The target is a CoA-binding protein from Thalassotalea.

Target sequence: MQDIIDTLKQVKTIALLGASDKPQRASHRVMAYLQQQGYRVLPVNPQLAGQTLHNEMVFASLADVVANISEPIDMVDVFRLPKYLAEIVEQCHTLAIGIIWTQLGVVDADAQALAQQYGIDMIVDRCPKIDIPTLQSQGLLSEPVHG

Starting antibody Fv, with heavy (HC) and light (LC) chains each numbered sequentially: VH: QVQLQQSGAELVKPGASVKLSCKASGYTDDEELDYWVKQRPGQGLEWIGEIAFEVGKTNFNEKFKSKATLTVDKSSSTAYMQLSSLTSEDSAVYYCTRDEVFEYWGQGTLVTVSA VL: DIQMTQSPASLSVSVGETVTITCRASENLFMELAWYQQKQGKSPQLLVYAADKLQDGVPSRFSGSGSGTQYSLKINSLQSEDFGSYYCQHILYRRITFGGGTKLEIK

Predicted complex (target, then binder):
Amino acid sequence: MQDIIDTLKQVKTIALLGASDKPQRASHRVMAYLQQQGYRVLPVNPQLAGQTLHNEMVFASLADVVANISEPIDMVDVFRLPKYLAEIVEQCHTLAIGIIWTQLGVVDADAQALAQQYGIDMIVDRCPKIDIPTLQSQGLLSEPVHG
Amino acid sequence: QVQLQQSGAELVKPGASVKLSCKASGYTDDEELDYWVKQRPGQGLEWIGEIAFEVGKTNFNEKFKSKATLTVDKSSSTAYMQLSSLTSEDSAVYYCTRDEVFEYWGQGTLVTVSA
Amino acid sequence: DIQMTQSPASLSVSVGETVTITCRASENLFMELAWYQQKQGKSPQLLVYAADKLQDGVPSRFSGSGSGTQYSLKINSLQSEDFGSYYCQHILYRRITFGGGTKLEIK
Repeated sequence: MQDIIDTLKQVKTIALLGASDKPQRASHRVMAYLQQQGYRVLPVNPQLAGQTLHNEMVFASLADVVANISEPIDMVDVFRLPKYLAEIVEQCHTLAIGIIWTQLGVVDADAQALAQQYGIDMIVDRCPKIDIPTLQSQGLLSEPVHG
Repeated sequence: QVQLQQSGAELVKPGASVKLSCKASGYTDDEELDYWVKQRPGQGLEWIGEIAFEVGKTNFNEKFKSKATLTVDKSSSTAYMQLSSLTSEDSAVYYCTRDEVFEYWGQGTLVTVSA
Repeated sequence: DIQMTQSPASLSVSVGETVTITCRASENLFMELAWYQQKQGKSPQLLVYAADKLQDGVPSRFSGSGSGTQYSLKINSLQSEDFGSYYCQHILYRRITFGGGTKLEIK
């Protein structure tokens, strides 16, 4: 829990993998929520690339985000099937992104072992739309997180 | 527009098994889950479980863990639920749904367990 | 598992009245709650998602509200086609539960 608190305080720019333009999808609502908390969130979805989602341009890939965004990408937030996690870990290693947050149900033991091998911090099977307001109610995070 | 077509009504004997199907047509996302819901006559809705198409990973309501088996055929966009060791308590309409907020529902399959 | 308590279990009302149905959860749902309408002999239909977002095609006389553990569905100026059963549901991943339902009948 303290590792989660420290991560949420230090991270400012997030790349969100599995972005959606459907308000019925959790990734759509979580992106807006993180923005409300003061994070910059850069959406990634090859099918939506070039469109605008929550006032940010959608990128086709994580590599495209890193190539076109001047600030460092502090964390990746993953709304993808678990079978893609190992590939995402490889991308984060190549692109020097040191933190991966996987959403509820996005769990893969081989990917977790790979992240550990590369020294990438991985927060697994959690949602910041649950964790942030919970921690704020306990006085452990400011509201908004980044003012 | 997604449409979910479920298999036809089943009349089965106690102790038998039945396999129900749910086929999607229209746009579907390989990262979607298929969900199953039970409704006994005059009763409310009960969630049975879910299956992820790409990995076959399942998650069940504890009440149904030994009763239901979920499988998928990715090539036909069809999900299956097998109900085993049927009793009169299993007589119900069974629905399949897709999408995280259950936007799309099948028409339901009536299963009647009768001696 | 999260317990969902829906009230009232049934309600007898006239066309044109305003109806409120409530759903109480044993834990915070973080606004991840949906409302469904089921007419007799039909599949359920989604009305509201994320507690207060109206599904496309649903009339504006329906509205959802609430936060934390308590949520409501409101029907303003009830129409004859609104009679049926209503269910709340929360869908936090791996913790799916329906409320017991509310039957809405003509007075």

All structures and outcomes here are computed predictions, and none has been checked by experiment.

With HC Glu103Asp, LC Phe30Tyr and LC Tyr93Pro, is predicted binding stronger or weaker than for the starting design, the initial baseline?

Result: Weaker. LC Phe30 lies against target Ile130 and Pro133, and its backbone hydrogen-bonds to target Lys129. Tyrosine keeps only the Ile130 contact, so its hydroxyl may suit this nonpolar patch poorly. The other mutated positions keep their contacts but could share the blame. The baseline stays.

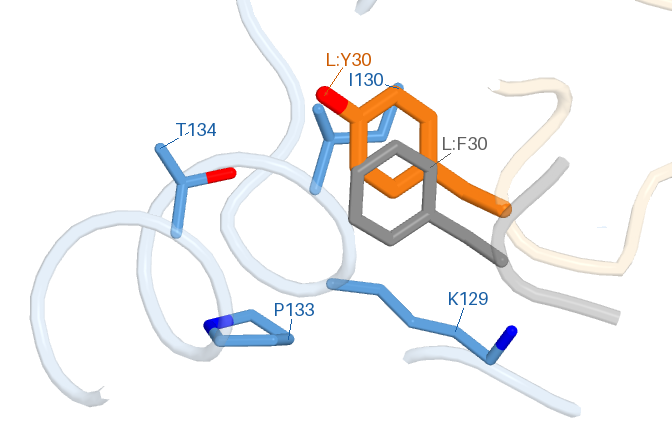
LC Phe30Tyr beside target Lys129, Ile130 and Pro133, with the old side chain gray, the new one orange and target residues blue. In every panel, a dashed line is a polar contact in that particular model; only those that persist from model to model count as bonds in the text.

Would you expect the variant with HC Asp29Asn, Asp30Trp and Val101Pro to lose or gain affinity?

Result: It loses a great deal of predicted affinity and is dropped. HC Trp30 settles against target Asn45, Pro46, Gln47 and Arg80, but neutral HC Asn29 gives up the salt bridge to target Arg25. HC Glu54 also parts from target Lys83, and HC Glu100 from target Arg25 and Ala26. The added bulk apparently cannot make up for these acidic contacts.

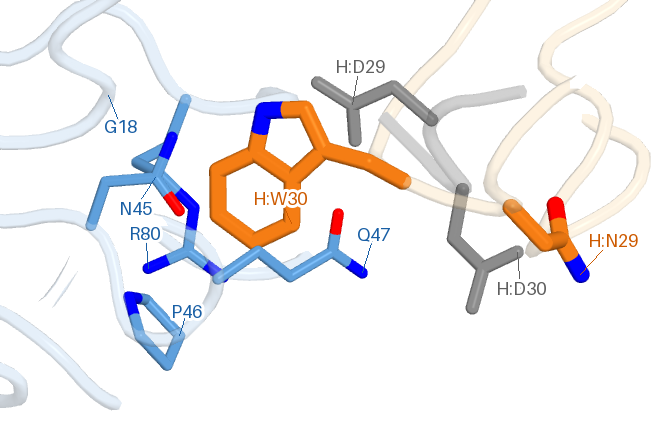
HC Asp30Trp and Asp29Asn near target Asn45, Pro46, Gln47 and Arg80, with the old binder overlaid on the new pose.

How do HC Glu31Leu, HC Val55Asp and LC Phe30Trp affect predicted complex formation?

Result: It is disfavoured, so the baseline stands. HC Glu31 forms a salt bridge with target Arg80 and a hydrogen bond to the backbone of target Leu81. Leucine can do neither, a likely cost. LC Trp30 also loses the backbone bond to target Lys129, and the binder shifts on the target.

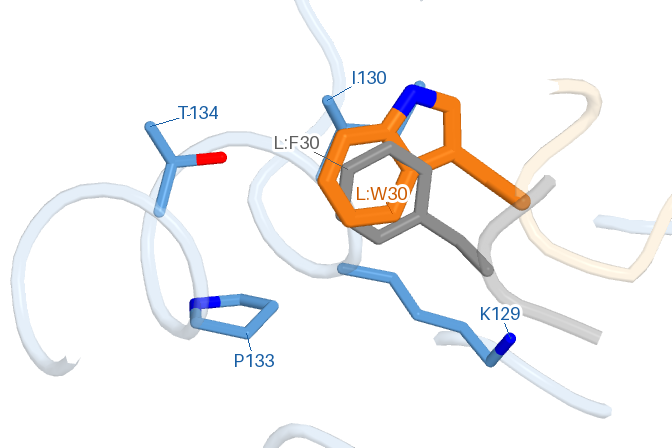
LC Phe30Trp with target Lys129, Ile130 and Pro133.

Gain, loss or no change from HC Asp29Tyr, Leu33Phe and Val55Asp?

Result: A large predicted gain, making this the new baseline. HC Tyr29 trades the salt bridge with target Arg25 for packing against target Lys22. HC Phe33 reaches target Leu81, where leucine had no lasting contact, while HC Asp55 only grazes target Lys83. The rings may help by burying nonpolar surface, though no mutation is tested alone.

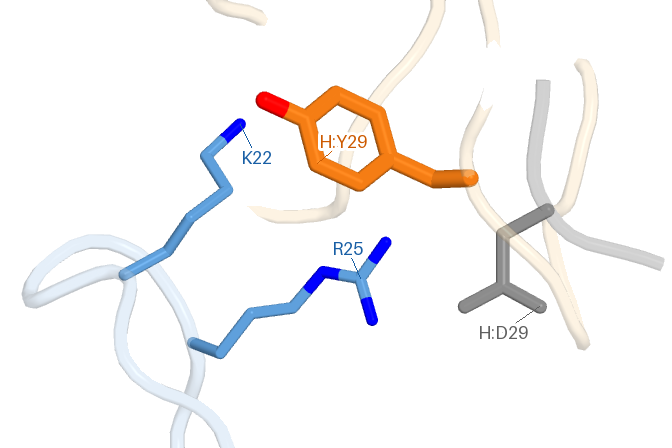
HC Asp29Tyr with target Lys22 and Arg25.

Do HC Glu54Ala, HC Asp99Tyr and LC Gln55Gly reduce predicted affinity?

Result: Yes, and they are discarded. Alanine loses the hydrogen bond to target Tyr84, and glycine the one to target Gln24. Tyrosine rests against target Arg25 but cannot reproduce aspartate's salt bridges to that residue and target Lys22. The combined loss of polar contacts is a plausible cause.

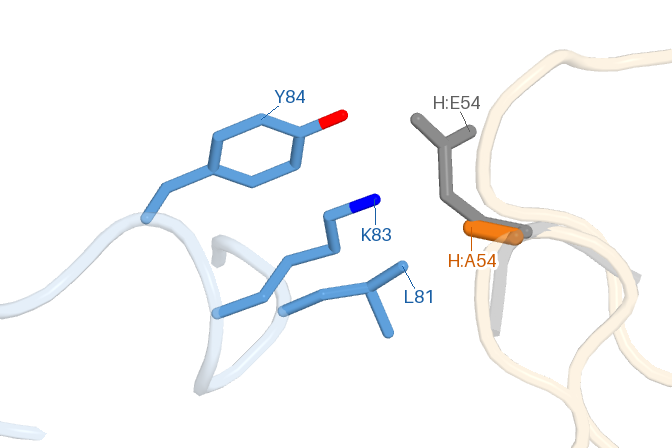
HC Glu54Ala with target Leu81, Lys83 and Tyr84.

Which word fits the modelled binding of the HC Asp30Thr and Glu32Asp variant: stronger or weaker?

Result: Neither; it is about equal, and the baseline stays. HC Thr30 loses a hydrogen bond to target Gln47, while HC Asp32 gains a salt bridge to target Arg25. The changes may offset each other.

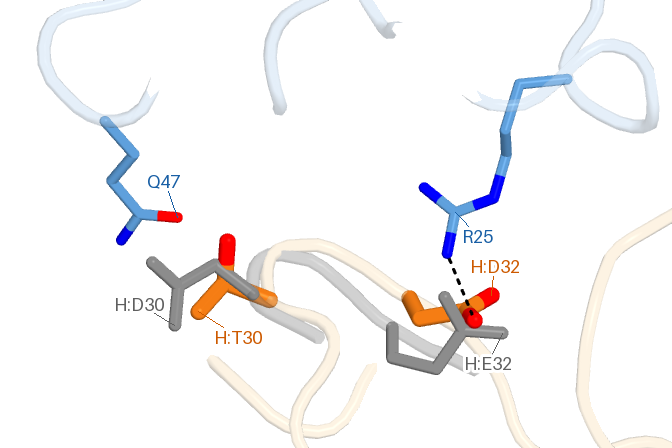
HC Asp30Thr and Glu32Asp with target Arg25 and Gln47.

Does the variant with HC Glu32Arg and LC Glu32Asn lose or gain affinity relative to the baseline?

Result: It is predicted to lose heavily and is rejected. No reliable bound arrangement emerges, so only the old contacts offer clues. Asparagine removes the charge with which LC Glu32 pairs with target Arg29 and Lys129. HC Glu32 has no stable partner, but arginine there may be repelled by this basic surface.

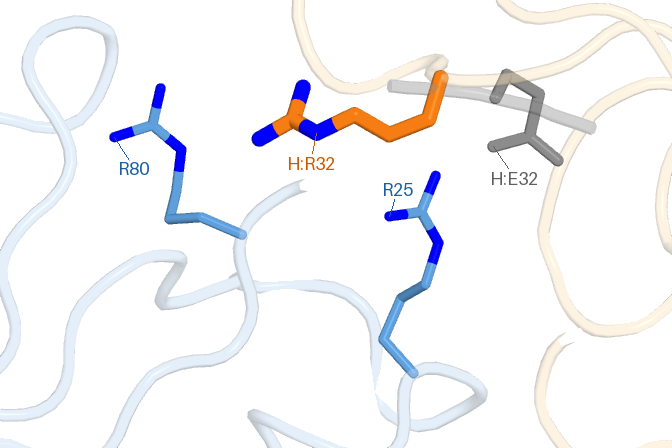
HC Glu32Arg with target Arg25 and Arg80.

What do you predict for complex formation with HC Ala52Pro and LC Phe30Ser?

Result: It is predicted to be about unaffected, and neither mutation is kept. HC Pro52 sits more snugly against target Leu81. LC Ser30 loses target Pro133 but retains the contact with target Ile130 and the backbone bond to target Lys129, and adds a hydrogen bond to that lysine's backbone. The ring seems dispensable in this combination.

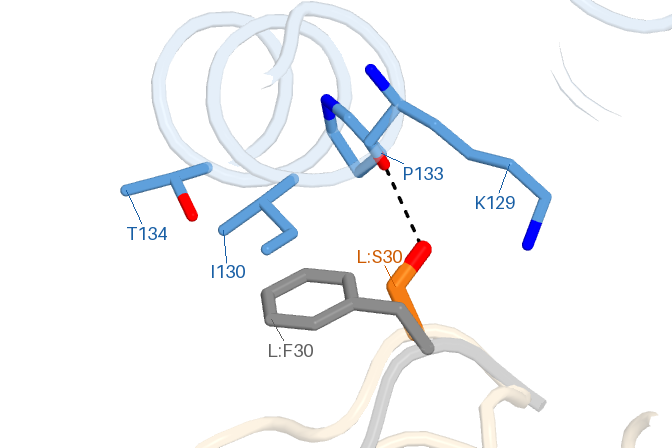
LC Phe30Ser with target Lys129, Ile130 and Pro133.

Gain, loss or no change from HC Tyr29Trp and Glu100Pro?

Result: A predicted loss, so the baseline holds. Tryptophan keeps target Lys22 and also reaches target Arg25. Proline, however, abandons HC Glu100's packing against Arg25 and its hydrogen bond to the backbone of target Ala26. That loss, perhaps with a stiffened loop, may outweigh the larger ring.

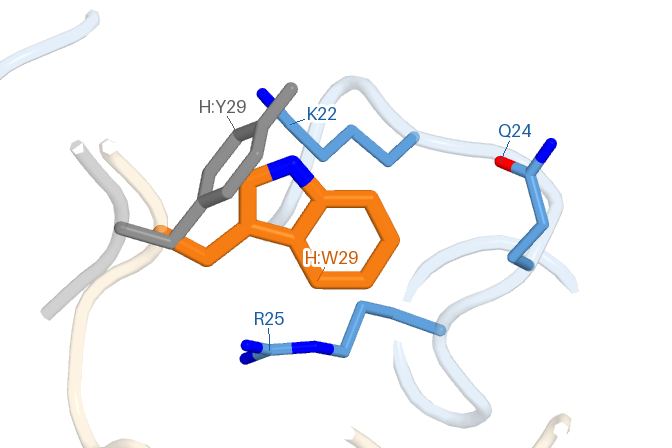
HC Tyr29Trp with target Lys22, Gln24 and Arg25.

Do HC Phe33His and Asp99Gly reduce computed affinity?

Result: No, they raise it, and this variant becomes the baseline. The direct contacts do not explain why: histidine loses target Leu81, and glycine loses the salt bridges to target Lys22 and Arg25. Elsewhere, HC Glu54 regains a salt bridge to target Lys83 and LC Leu92 reaches target Leu104, so the loops may settle more favourably.

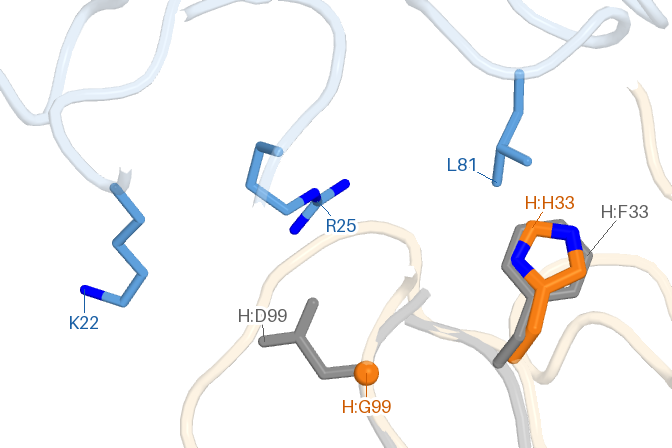
HC Asp99Gly and Phe33His with target Lys22, Arg25 and Leu81.

Is predicted binding stronger or weaker with HC Asp55Tyr and Glu100Arg?

Result: Far weaker, and the variant is dropped. It cannot be placed on the target with confidence. In the baseline, HC Glu100 pairs with target Arg25 and bonds to the backbone of target Ala26, so reversing its charge probably brings repulsion. HC Asp55 has no lasting contact to lose, though tyrosine's bulk could also matter.

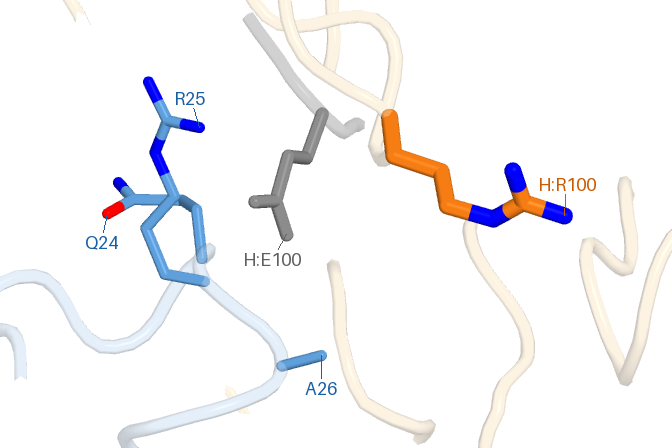
HC Glu100Arg with target Gln24, Arg25 and Ala26.

Can you tell whether the variant with HC Glu103Leu, LC Phe30Leu and LC Tyr93Leu loses or gains affinity?

Result: It loses predicted affinity and is set aside. LC Leu30 preserves the old contacts and LC Leu93 finds new ones, including target Ala26 and Phe79. But HC Leu103 leaves target Gln24, LC Ala50 leaves target Arg29, and LC Leu92 leaves target Leu104. The new packing may come at the expense of the wider fit.

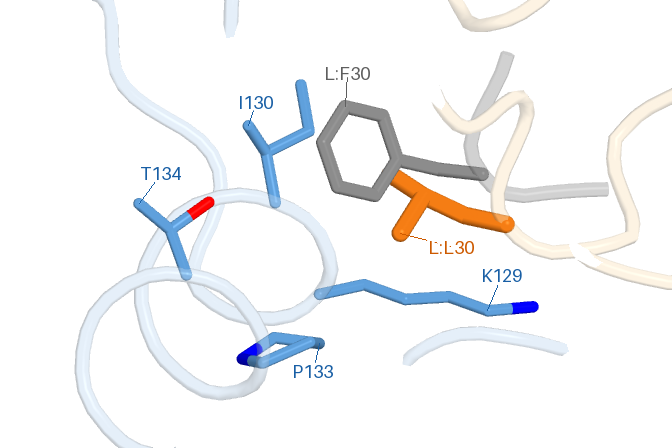
LC Phe30Leu with target Lys129, Ile130 and Pro133.

What happens to predicted complex formation with HC Asp30Thr, Glu32Asp and Val101Ala?

Result: It is essentially unaffected, and the baseline remains. HC Glu32 pairs with target Arg25 in this baseline, and aspartate does likewise. Alanine still meets target Gln24, and threonine gives up only a glancing touch, so the main interactions survive.

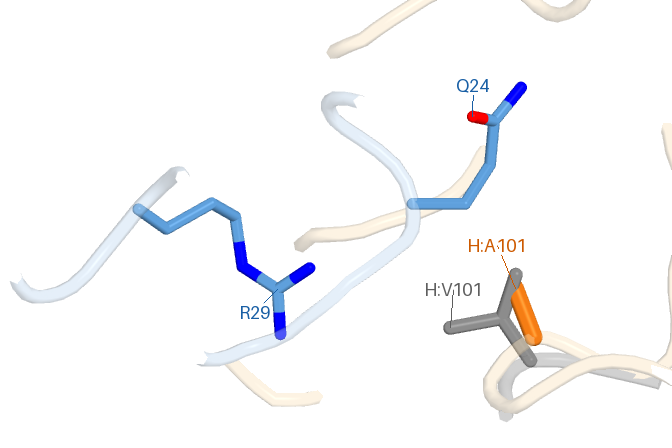
HC Val101Ala with target Gln24 and Arg29.

Gain, loss or no change from HC Asp30Ile and Asp55Thr?

Result: No appreciable predicted change, and neither is adopted. Both positions have little or no target contact before or after, which may explain the tolerance. HC Glu31 loses its salt bridge to target Arg80 without evident net cost.

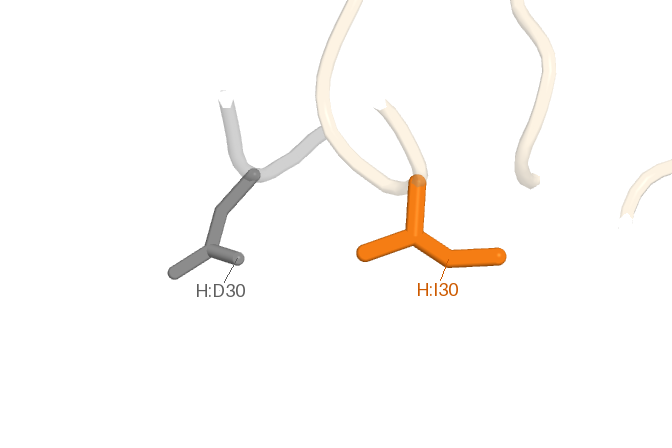
HC Asp30Ile, with the old binder overlaid on the new pose and no target residue near enough to draw.

Do LC Tyr49Asp and Gln55Ala reduce expected affinity?

Result: Yes, sharply, so the baseline stays. The modelled complex is too uncertain to read. In the baseline, the framework residue LC Tyr49 lies against target Pro23 and Gln24, and LC Gln55 hydrogen-bonds to that same glutamine. The shorter replacements probably surrender this hold on the target loop.

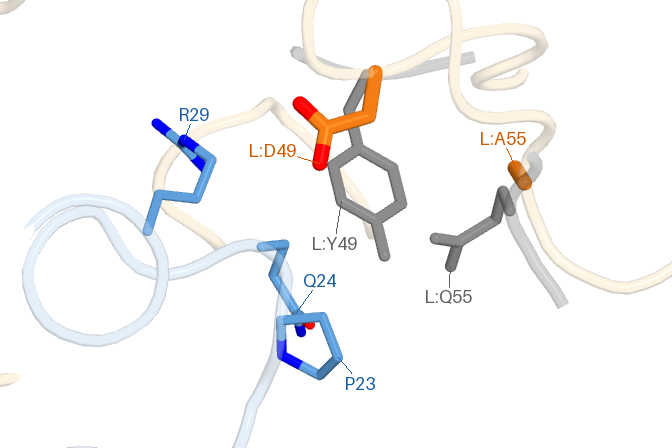
LC Tyr49Asp and Gln55Ala with target Pro23, Gln24 and Arg29.

Stronger or weaker: which describes predicted binding with HC Glu103Met, LC Tyr49Met and LC Leu92Val?

Result: Much weaker, and none is kept. The methionines maintain the old packing partners, yet LC Gln55 loses its hydrogen bond to target Gln24 and LC Ala50 leaves target Arg29. The shorter LC Val92 no longer reaches target Leu104 or Ile130. Side-chain shape and reach seem to matter beyond hydrophobicity alone.

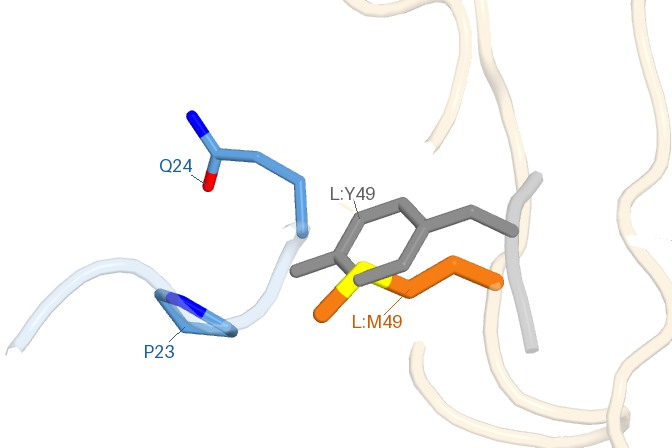
LC Tyr49Met with target Pro23 and Gln24.

The best design overall carries HC Asp29Tyr, Leu33His, Val55Asp and Asp99Gly. It has a confidently modelled interface and is predicted to bind far better than the start.

Its sequence: VH: QVQLQQSGAELVKPGASVKLSCKASGYTYDEEHDYWVKQRPGQGLEWIGEIAFEDGKTNFNEKFKSKATLTVDKSSSTAYMQLSSLTSEDSAVYYCTRGEVFEYWGQGTLVTVSA VL: DIQMTQSPASLSVSVGETVTITCRASENLFMELAWYQQKQGKSPQLLVYAADKLQDGVPSRFSGSGSGTQYSLKINSLQSEDFGSYYCQHILYRRITFGGGTKLEIK

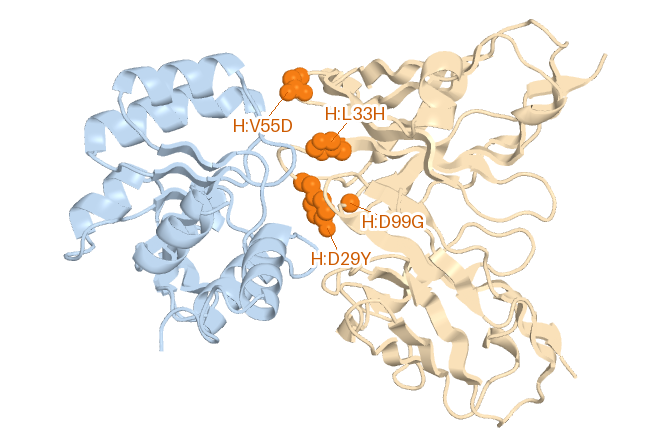
The whole final complex, with the target pale blue, the binder pale orange and side chains that differ from the start as orange spheres.

The predictions favour well-placed acids facing this basic target: HC Glu100 and Glu32 at target Arg25, HC Glu31 at target Arg80 and the Leu81 backbone, HC Glu54 at target Lys83, and LC Glu32 at target Arg29 and Lys129. Not every salt bridge is needed, since the improved variants shed those of HC Asp29 and Asp99.

Around these charges, they favour rings at HC Tyr29 against target Lys22 and at LC Tyr49 against target Pro23 and Gln24, with LC Gln55 supplying a hydrogen bond. LC Leu92 and Tyr93 provide nonpolar cover around target Leu104, and LC position 30 fares best in variants that keep its backbone bond to target Lys129. HC positions 30 and 55 tolerate some substitution.

Because the mutations come in groups, the cautions are inferences: avoid reversing or removing the retained interface acids, replacing LC Tyr49, shortening LC Leu92, or adding packing that displaces established polar contacts.